User: The target is a NIPSNAP family protein from an Acidimicrobiia bacterium.

Target sequence: MAFYEYRRYQVVHGRMEELKDRFAEATIPMWKKAGIEPVAFFEPRIGDPNVLHYLLKWDDLGRREEIWEAFRVNPEWAAARKKSEENGPLLEGMTNEIWVPTDFSPMG

Starting antibody Fv, numbered sequentially along its heavy (H:) and light (L:) chains: VH: EVQLQESGPSLVKPSQTLSLTCSVTGDSSSLDGWNWIRKFPGNKLEYMGYIYLSGSTKYSPSLKSRISITRDTSKNQHYLQLNSVTSEDTATYYCASENLDFGPGLEYWGQGTTLTVSS VL: DIVMTQSHKFMSTSVGHRVSITCKASQDIIDELAWYQQKPGQSPKLLIYWASSRYTGVPDRFTGSGSGTDFTLTISNVQSEDLADYFCQQRLGPLGTFGGGTKLEIK

The predicted pose of the binder on its target:
Amino acid sequence: MAFYEYRRYQVVHGRMEELKDRFAEATIPMWKKAGIEPVAFFEPRIGDPNVLHYLLKWDDLGRREEIWEAFRVNPEWAAARKKSEENGPLLEGMTNEIWVPTDFSPMG
Amino acid sequence: EVQLQESGPSLVKPSQTLSLTCSVTGDSSSLDGWNWIRKFPGNKLEYMGYIYLSGSTKYSPSLKSRISITRDTSKNQHYLQLNSVTSEDTATYYCASENLDFGPGLEYWGQGTTLTVSS
Amino acid sequence: DIVMTQSHKFMSTSVGHRVSITCKASQDIIDELAWYQQKPGQSPKLLIYWASSRYTGVPDRFTGSGSGTDFTLTISNVQSEDLADYFCQQRLGPLGTFGGGTKLEIK
């Protein structure tokens, strides 16, 4: 049974491109190496332009907890985070939800 | 907007079991871990343990034989049980919550509830 | 266990001054350090995480620095509302340990 983690990043005004650069150059490569599977990333065409929406896929919530605990203290990630935030944070906040597909969902 | 509130007895006798409840209100859909921390007289903080969404728990080694943390997702509550208490368990008990993401720390704390263990 | 040491239990200062609170880890914790503020009668509040990142809503006068084993919380332009206990916490492993706290008094 697949679980999807929806994440909503509230981005500091004017810093979305820096966030996207960090995702493309550091975060996604390191996530894939760590076993974190990104599904999709979206910016609103209509809505709050300072929000990034994305989905991660998990097969097991216990494994998710282990992977996040390890990733949080990864020295390469710490270095990338510090570099990108040397002039202040990129995010004002984040929320997440864990979703399960409905039977009628094309994405299973 | 997320609010945590501890409830339970303020006085417990030695050798009894302490039972505390943490009730979570507001937008709690993004919480990944539910934690219990206590503050002793003299201001020392101790991380007691936590429970995750999966039901996985981790407990302080010094408390592992006496502590149990459980949750009821339908009531949005989690519970601390501490068996065989002594006067050394007199403390203010906090529940706290966090997201597992990028390591921010314990973001949301309850108001705390003071428990005294006395004959 | 990783022991976190805050060498000063008490510090006293005046409004408008600068104060630095130190925290030393018994082993290298990289930058996995958080600072909490606890005002009288309140619960702890997260101030700083990853040694130097300010949590949302924390004033610029609070600055975290250090890495490895030696960490500092600096409060510039101290205000009367900064009267509190300040705790560091290592977050390298699960069940991260806390420092013994530093009480900041304002004259």
């Amino acid at each position: 049974m697949a679980f999807y983690e929806y994440r909503r990043y509230q981005v500091v005004h004017g810093r979305m491109e820096e966030l996207k650069d960090r995702f493309a150059e550091a975060t996604i490569p390191m996530w894939k190496k760590a076993g974190i599977e990104p599904v999709a990333f979206f910016e609103p065409r209509i809505g709050d332009p300072n929000v990034l929406h994305y989905l991660l896929k998990w097969d097991d919530l216990g494994r998710r907890e282990e992977i996040w605990e390890a990733f949080r203290v990864n020295p390469e990630w710490a270095a990338a985070r510090k570099k990108s935030e040397e002039n202040g944070p990129l995010l004002e906040g984040m929320t997440n939800e864990i979703w399960v597909p409905t039977d009628f969902s094309p994405m299973g | 907007e997320v609010q945590l509130q501890e409830s339970g007895p303020s006085l417990v006798k030695p050798s009894q079991t302490l039972s505390l409840t943490c009730s979570v209100t507001g937008d709690s859909s993004s919480l990944d871990g539910w934690n219990w921390i206590r503050k002793f007289p003299g201001n020392k903080l101790e991380y007691m343990g936590y429970i995750y969404l999966s039901g996985s728990t981790k407990y302080s080694p010094s408390l592992k034989s006496r502590i149990s943390i459980t949750r009821d997702t339908s009531k949005n509550q989690h519970y601390l049980q501490l068996n065989s208490v002594t006067s050394e368990d007199t403390a203010t008990y906090y529940c706290a919550s966090e997201n597992l993401d990028f390591g921010p720390g314990l973001e949301y704390w309850g108001q705390g509830t003071t428990l005294t263990v006395s004959s | 266990d990783i022991v976190m040491t805050q060498s000063h239990k008490f510090m006293s200062t005046s409004v408008g001054h600068r104060v630095s609170i130190t925290c030393k880890a018994s082993q290298d914790i990289i930058d996995e350090l958080a600072w909490y503020q606890q005002k009288p009668g309140q619960s702890p509040k997260l101030l700083i995480y990853w040694a130097s990142s300010r949590y949302t809503g924390v004033p610029d006068r609070f600055t975290g620095s250090g890495s490895g084993t030696d960490f500092t919380l600096t409060i510039s332009n101290v205000q009367s509302e900064d009267l509190a206990d300040y705790f560091c916490q290592q977050r390298l492993g699960p069940l991260g340990t806390f420092g013994g706290g530093t009480k900041l008094e304002i004259k």

Reply: All structures and binding effects here are model predictions, with no experiment behind them.

User: What does proline in place of H:Ser54 do?

Reply: It is predicted to weaken binding. This CDR-H2 serine rests against target Leu61 and hydrogen-bonds to Glu65 through both backbone and side chain. The candidate has no reliable pose, but proline lacks both the amide hydrogen and the hydroxyl, a likely cause.

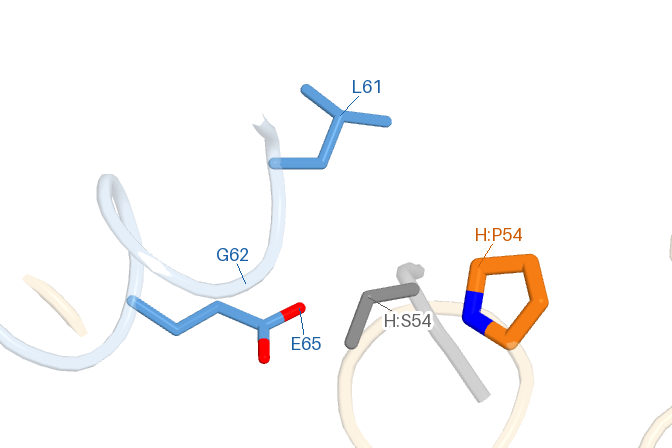
Proline in place of H:Ser54, overlaid on the earlier pose near Leu61 and Glu65, with the old side chain gray, the new orange and target residues blue. The close-ups each come from a single predicted structure, whose polar contacts are dashed; a bond that most other predictions lack is treated as absent in the text.

User: And threonine in place of L:Arg91?

Reply: Predicted binding weakens. The backbone of this CDR-L3 arginine hydrogen-bonds to target Arg72, despite their like charges. Threonine removes that repulsion, yet its placement is uncertain, so side-chain length may matter more.

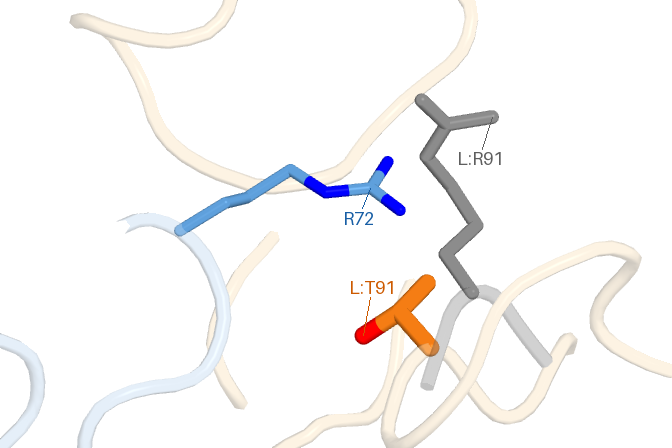
Threonine in place of L:Arg91, beside target Arg72.

User: How about tyrosine in place of H:Ser30?

Reply: Predicted binding is about the same. In CDR-H1, serine touches target Thr95, and tyrosine reaches Asn96 too. The ring fits against this strand without evident benefit.

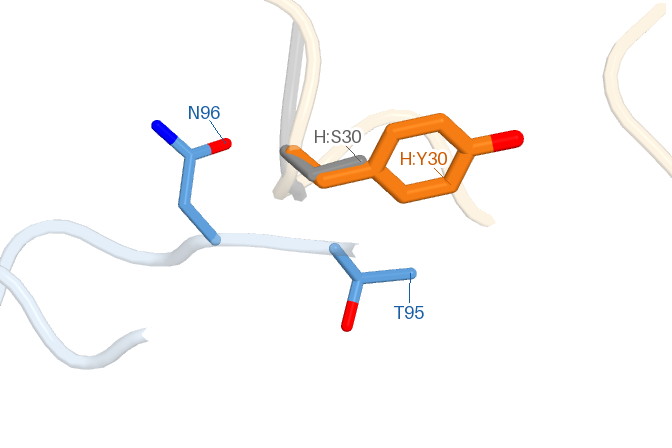
Tyrosine in place of H:Ser30, with target Thr95 and Asn96.

User: What about glutamate in place of L:Trp50?

Reply: That is predicted to weaken binding. The CDR-L2 tryptophan lies against target Arg81. Glutamate could in principle pair with arginine, but no dependable pose emerges, suggesting that the broad aromatic face suits it better.

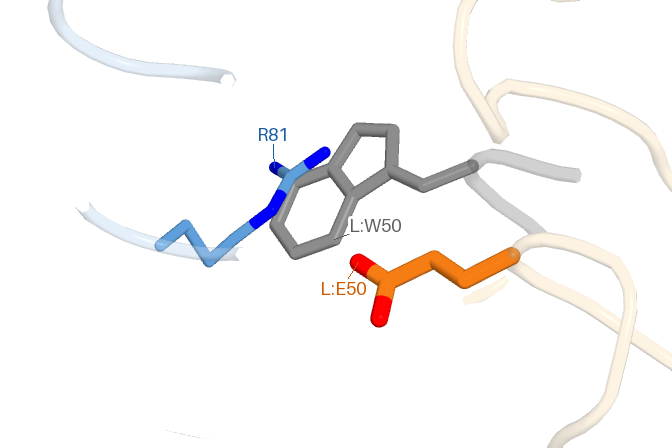
Glutamate in place of L:Trp50, beside target Arg81.

User: What happens with tyrosine in place of H:Phe102?

Reply: Little changes in predicted binding. This CDR-H3 phenylalanine only grazes target Arg7, while tyrosine settles against Trp68, Phe71 and Trp77. The new aromatic contacts bring no clear gain.

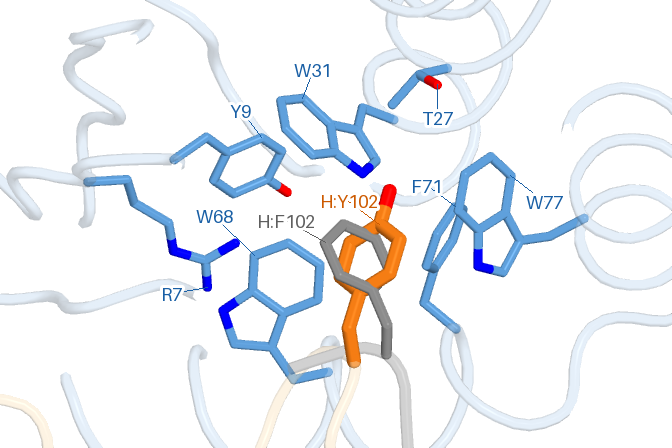
Tyrosine in place of H:Phe102, among target Arg7, Trp68, Phe71 and Trp77.

User: And leucine in place of H:Tyr52?

Reply: The mutation is predicted to weaken binding sharply. In CDR-H2, tyrosine lies across target Glu65 and Glu69 and hydrogen-bonds to the latter. The model cannot place the candidate with confidence; leucine offers neither a flat ring nor a hydroxyl, which may be why.

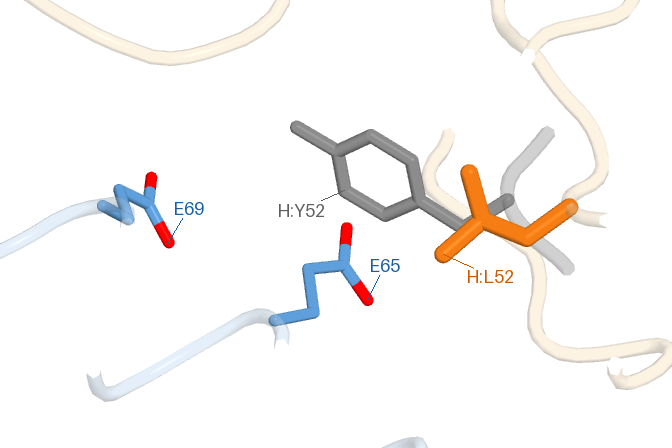
Leucine in place of H:Tyr52, near target Glu65 and Glu69.

User: What about lysine in place of H:Tyr52?

Reply: This too is predicted to weaken binding, though less severely, and the pose is again unsettled. A positive charge might partly compensate beside the two glutamates, but both candidates point to tyrosine's shape and hydrogen bond as the better match.

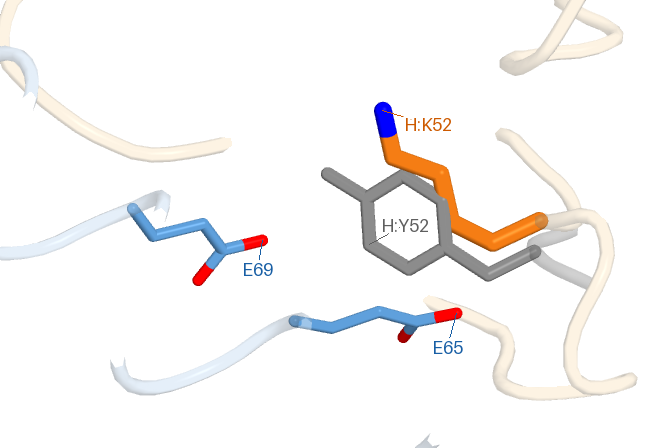
Lysine in place of H:Tyr52, near target Glu65 and Glu69.

User: How does serine in place of H:Asp32 fare?

Reply: Weaker binding is predicted. The CDR-H1 aspartate forms a salt bridge with target Arg64. Serine is short and uncharged, so losing that pairing is the probable cause, although the new pose is unclear.

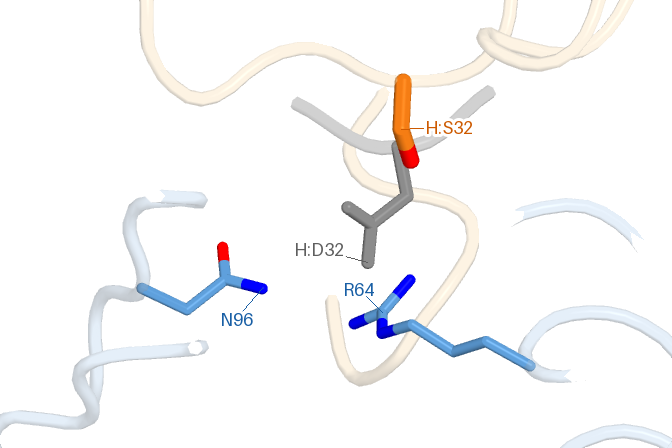
Serine in place of H:Asp32, with target Arg64 and Asn96.

User: And lysine in place of H:Phe102?

Reply: It is predicted to weaken binding. Phenylalanine's light touch on target Arg7 gives way to an uncertain pose. Since tyrosine is tolerated, the site may prefer a ring, or disfavor positive charge near Arg7.

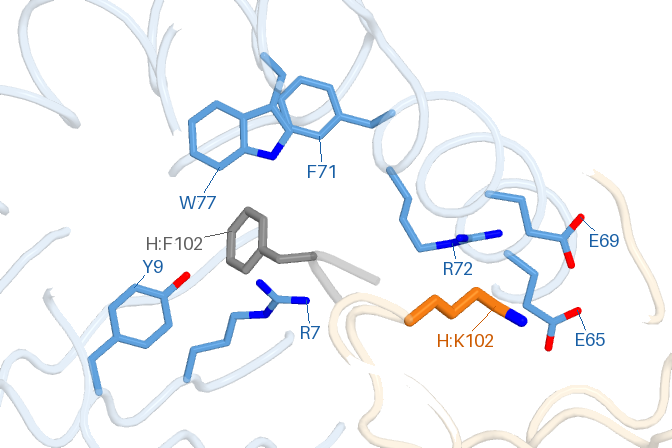
Lysine in place of H:Phe102, overlaid on the earlier pose near target Arg7, Tyr9 and Arg72.

User: What does lysine in place of L:Arg91 do?

Reply: Predicted binding holds steady. Lysine keeps both the backbone hydrogen bond to target Arg72 and the nearby like charge. Set against threonine, this suggests that a long, basic side chain helps support the loop.

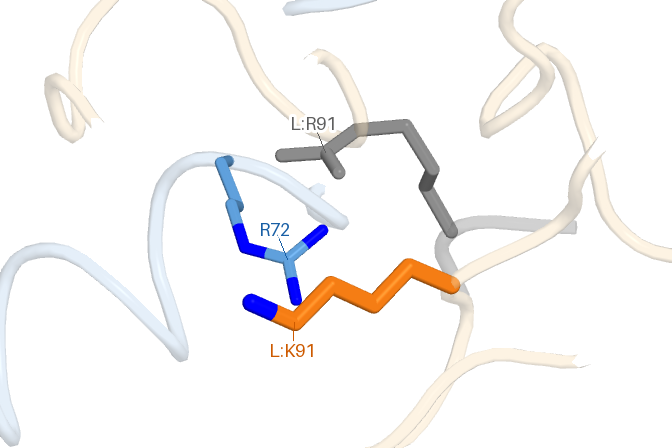
Lysine in place of L:Arg91, beside target Arg72.

User: How about methionine in place of H:Gly103?

Reply: No real change in binding is predicted. This CDR-H3 glycine just brushes target Arg72, and methionine makes no lasting contact. The position apparently has room for a side chain.

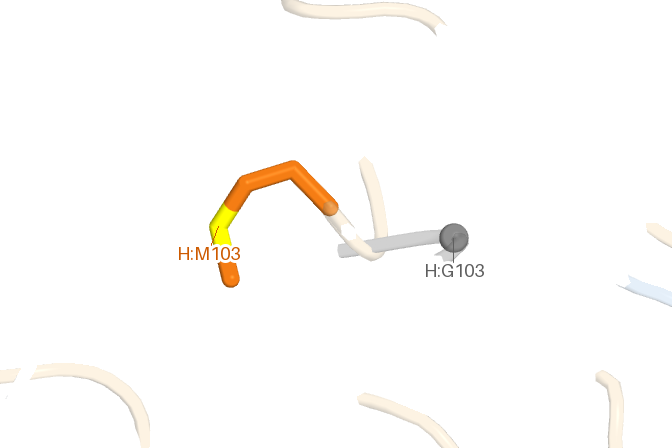
Methionine in place of H:Gly103, with the earlier binder overlaid on the new pose and no target residue close enough to draw.

User: And histidine in place of H:Leu53?

Reply: The model predicts weaker binding and finds no trustworthy pose. This CDR-H2 leucine hydrogen-bonds to target Glu65 through its backbone, which histidine could also do, so the contacts leave the loss unexplained.

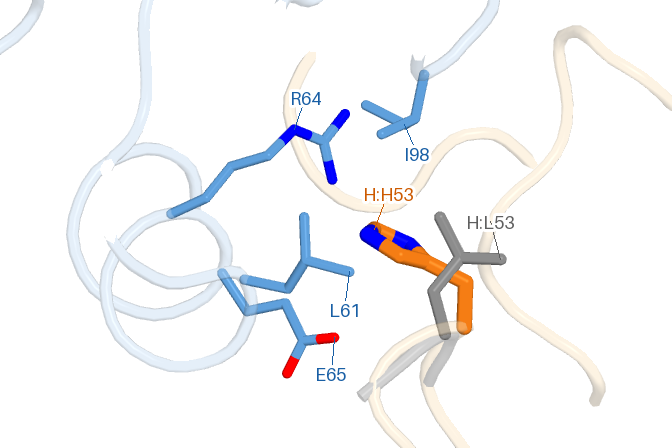
Histidine in place of H:Leu53, overlaid on the earlier pose near target Leu61, Arg64, Glu65 and Ile98.

User: What about aspartate in place of H:Ser30?

Reply: Aspartate is predicted to weaken binding, and its position relative to target Thr95, serine's partner, is uncertain. Because the much larger tyrosine fits, negative charge is a likelier problem than size.

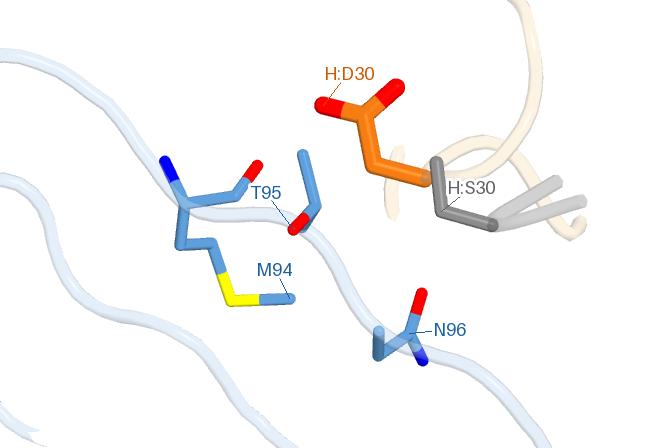
Aspartate in place of H:Ser30, near target Met94, Thr95 and Asn96.

User: What happens with glutamine in place of L:Asp31?

Reply: Predicted binding weakens greatly. This CDR-L1 aspartate makes a salt bridge with target Arg81 and leans on Lys82. The candidate cannot be placed reliably, but a neutral amide presumably serves this positive patch poorly.

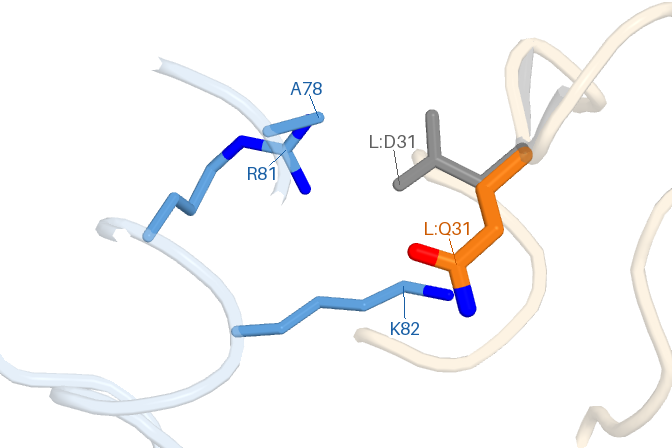
Glutamine in place of L:Asp31, overlaid on the earlier pose near target Ala78, Arg81 and Lys82.

User: And glutamine in place of H:Asp101?

Reply: Binding is predicted to stay about level, so the starting design remains the current lead. The CDR-H3 aspartate packs against target Arg7 and forms a salt bridge with it. Glutamine meets Trp68 instead, while H:Phe102 moves against Arg7, perhaps offsetting the lost bridge.

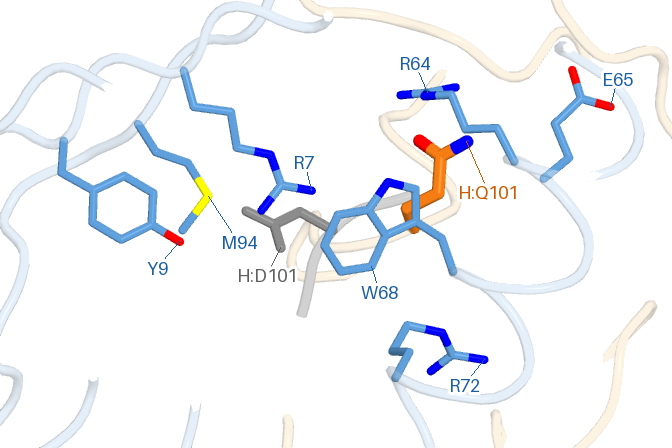
Glutamine in place of H:Asp101, with target Arg7, Tyr9 and Trp68.

User: How about valine in place of H:Asp101?

Reply: Valine is predicted to strengthen binding, and this candidate becomes the current lead. It also trades target Arg7 for Trp68, and H:Phe102 now packs against both. Given glutamine's result, removing the charge seems insufficient; a compact nonpolar group probably suits the tryptophan better.

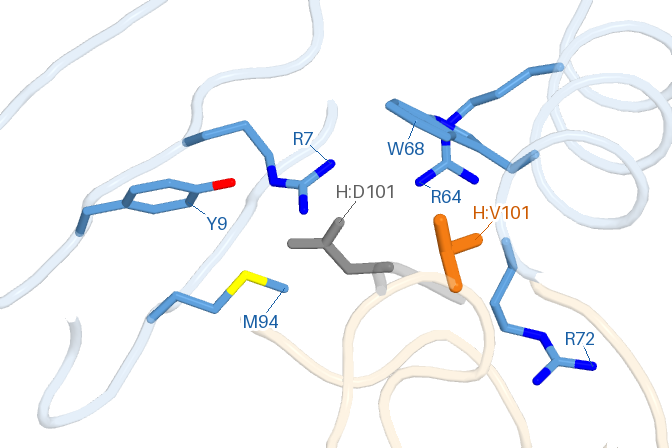
Valine in place of H:Asp101, with target Arg7, Tyr9 and Trp68.

User: On that lead, what does glutamine in place of L:Glu32 do?

Reply: It is predicted to strengthen binding, so it joins H:Val101 in the current lead. In CDR-L1, the salt bridge to target Arg72 becomes a hydrogen bond, and contact with Val73 persists. A neutral amide may be easier to bury beside that valine.

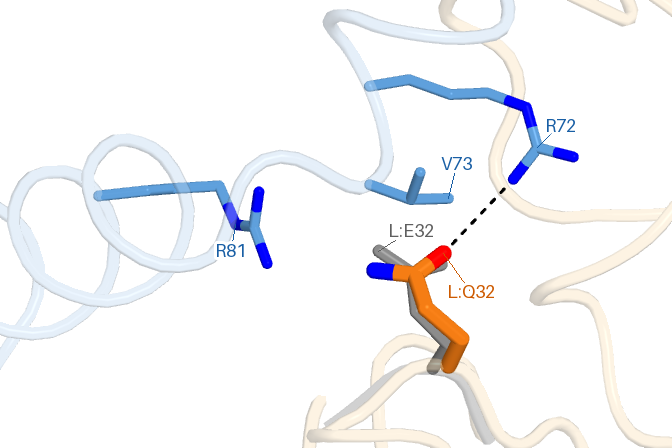
Glutamine in place of L:Glu32, with target Arg72, Val73 and Arg81.

User: With both kept, what about isoleucine in place of H:Gly103?

Reply: Stronger binding is predicted, and the mutation is carried forward. Neither residue holds a steady target contact here, but H:Leu100 gains packing against target Glu65 and Trp68, and H:Leu53 recovers its backbone hydrogen bond to Glu65. Branched isoleucine may restrain CDR-H3 more than glycine or methionine, though methionine's result comes from the starting design.

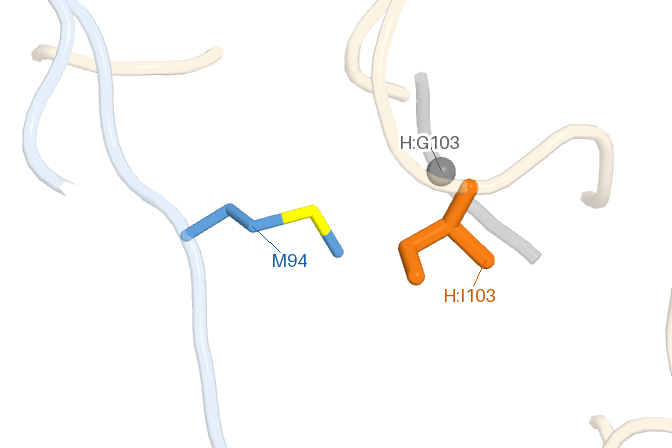
Isoleucine in place of H:Gly103, near target Met94.

User: Which design is best overall?

Reply: The one combining H:Val101, H:Ile103 and L:Gln32. It is predicted to bind far more strongly than the starting design, with moderate confidence in the modelled interface.

Final sequence: VH: EVQLQESGPSLVKPSQTLSLTCSVTGDSSSLDGWNWIRKFPGNKLEYMGYIYLSGSTKYSPSLKSRISITRDTSKNQHYLQLNSVTSEDTATYYCASENLVFIPGLEYWGQGTTLTVSS VL: DIVMTQSHKFMSTSVGHRVSITCKASQDIIDQLAWYQQKPGQSPKLLIYWASSRYTGVPDRFTGSGSGTDFTLTISNVQSEDLADYFCQQRLGPLGTFGGGTKLEIK

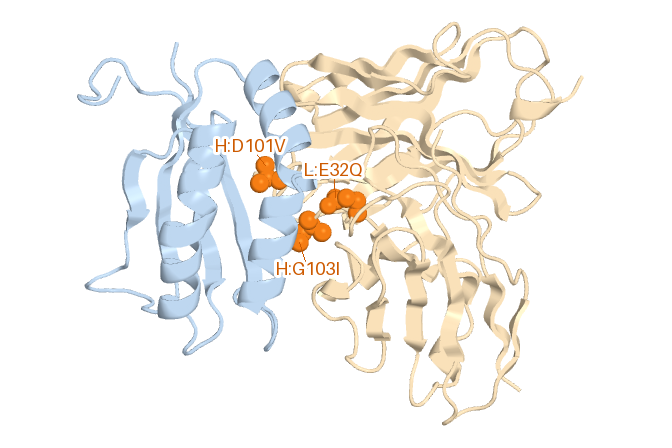
The final complex, with the target pale blue, the binder pale orange and the mutated side chains as orange spheres.

User: What does this target want from a binder?

Reply: On the target's helices, the predictions favor acidic H:Asp32 and L:Asp31 opposite Arg64 and Arg81, with aromatic L:Trp50 also against Arg81. Glu65 and Glu69 are served by the ring and hydroxyl of H:Tyr52 and by hydrogen bonds from H:Tyr50, H:Leu53 and H:Ser54. Near Arg72, they favor neutral L:Gln32 and a long, basic residue at L:91.

In CDR-H3, the preference is for nonpolar H:Leu100 and H:Val101 against Trp68, followed by an aromatic residue and isoleucine. In the final model, H:Phe102 covers the target's strands at Arg7, Tyr9 and Met94 through Asn96.

The predictions argue against neutralizing H:Asp32 or L:Asp31, replacing H:Tyr52 or L:Trp50, and introducing aspartate at H:30, histidine at H:53, proline at H:54, lysine at H:102 or threonine at L:91. Salt bridges need judging individually: those to Arg64 and Arg81 appear important, while those to Arg7 and Arg72 can give way to suitable uncharged contacts.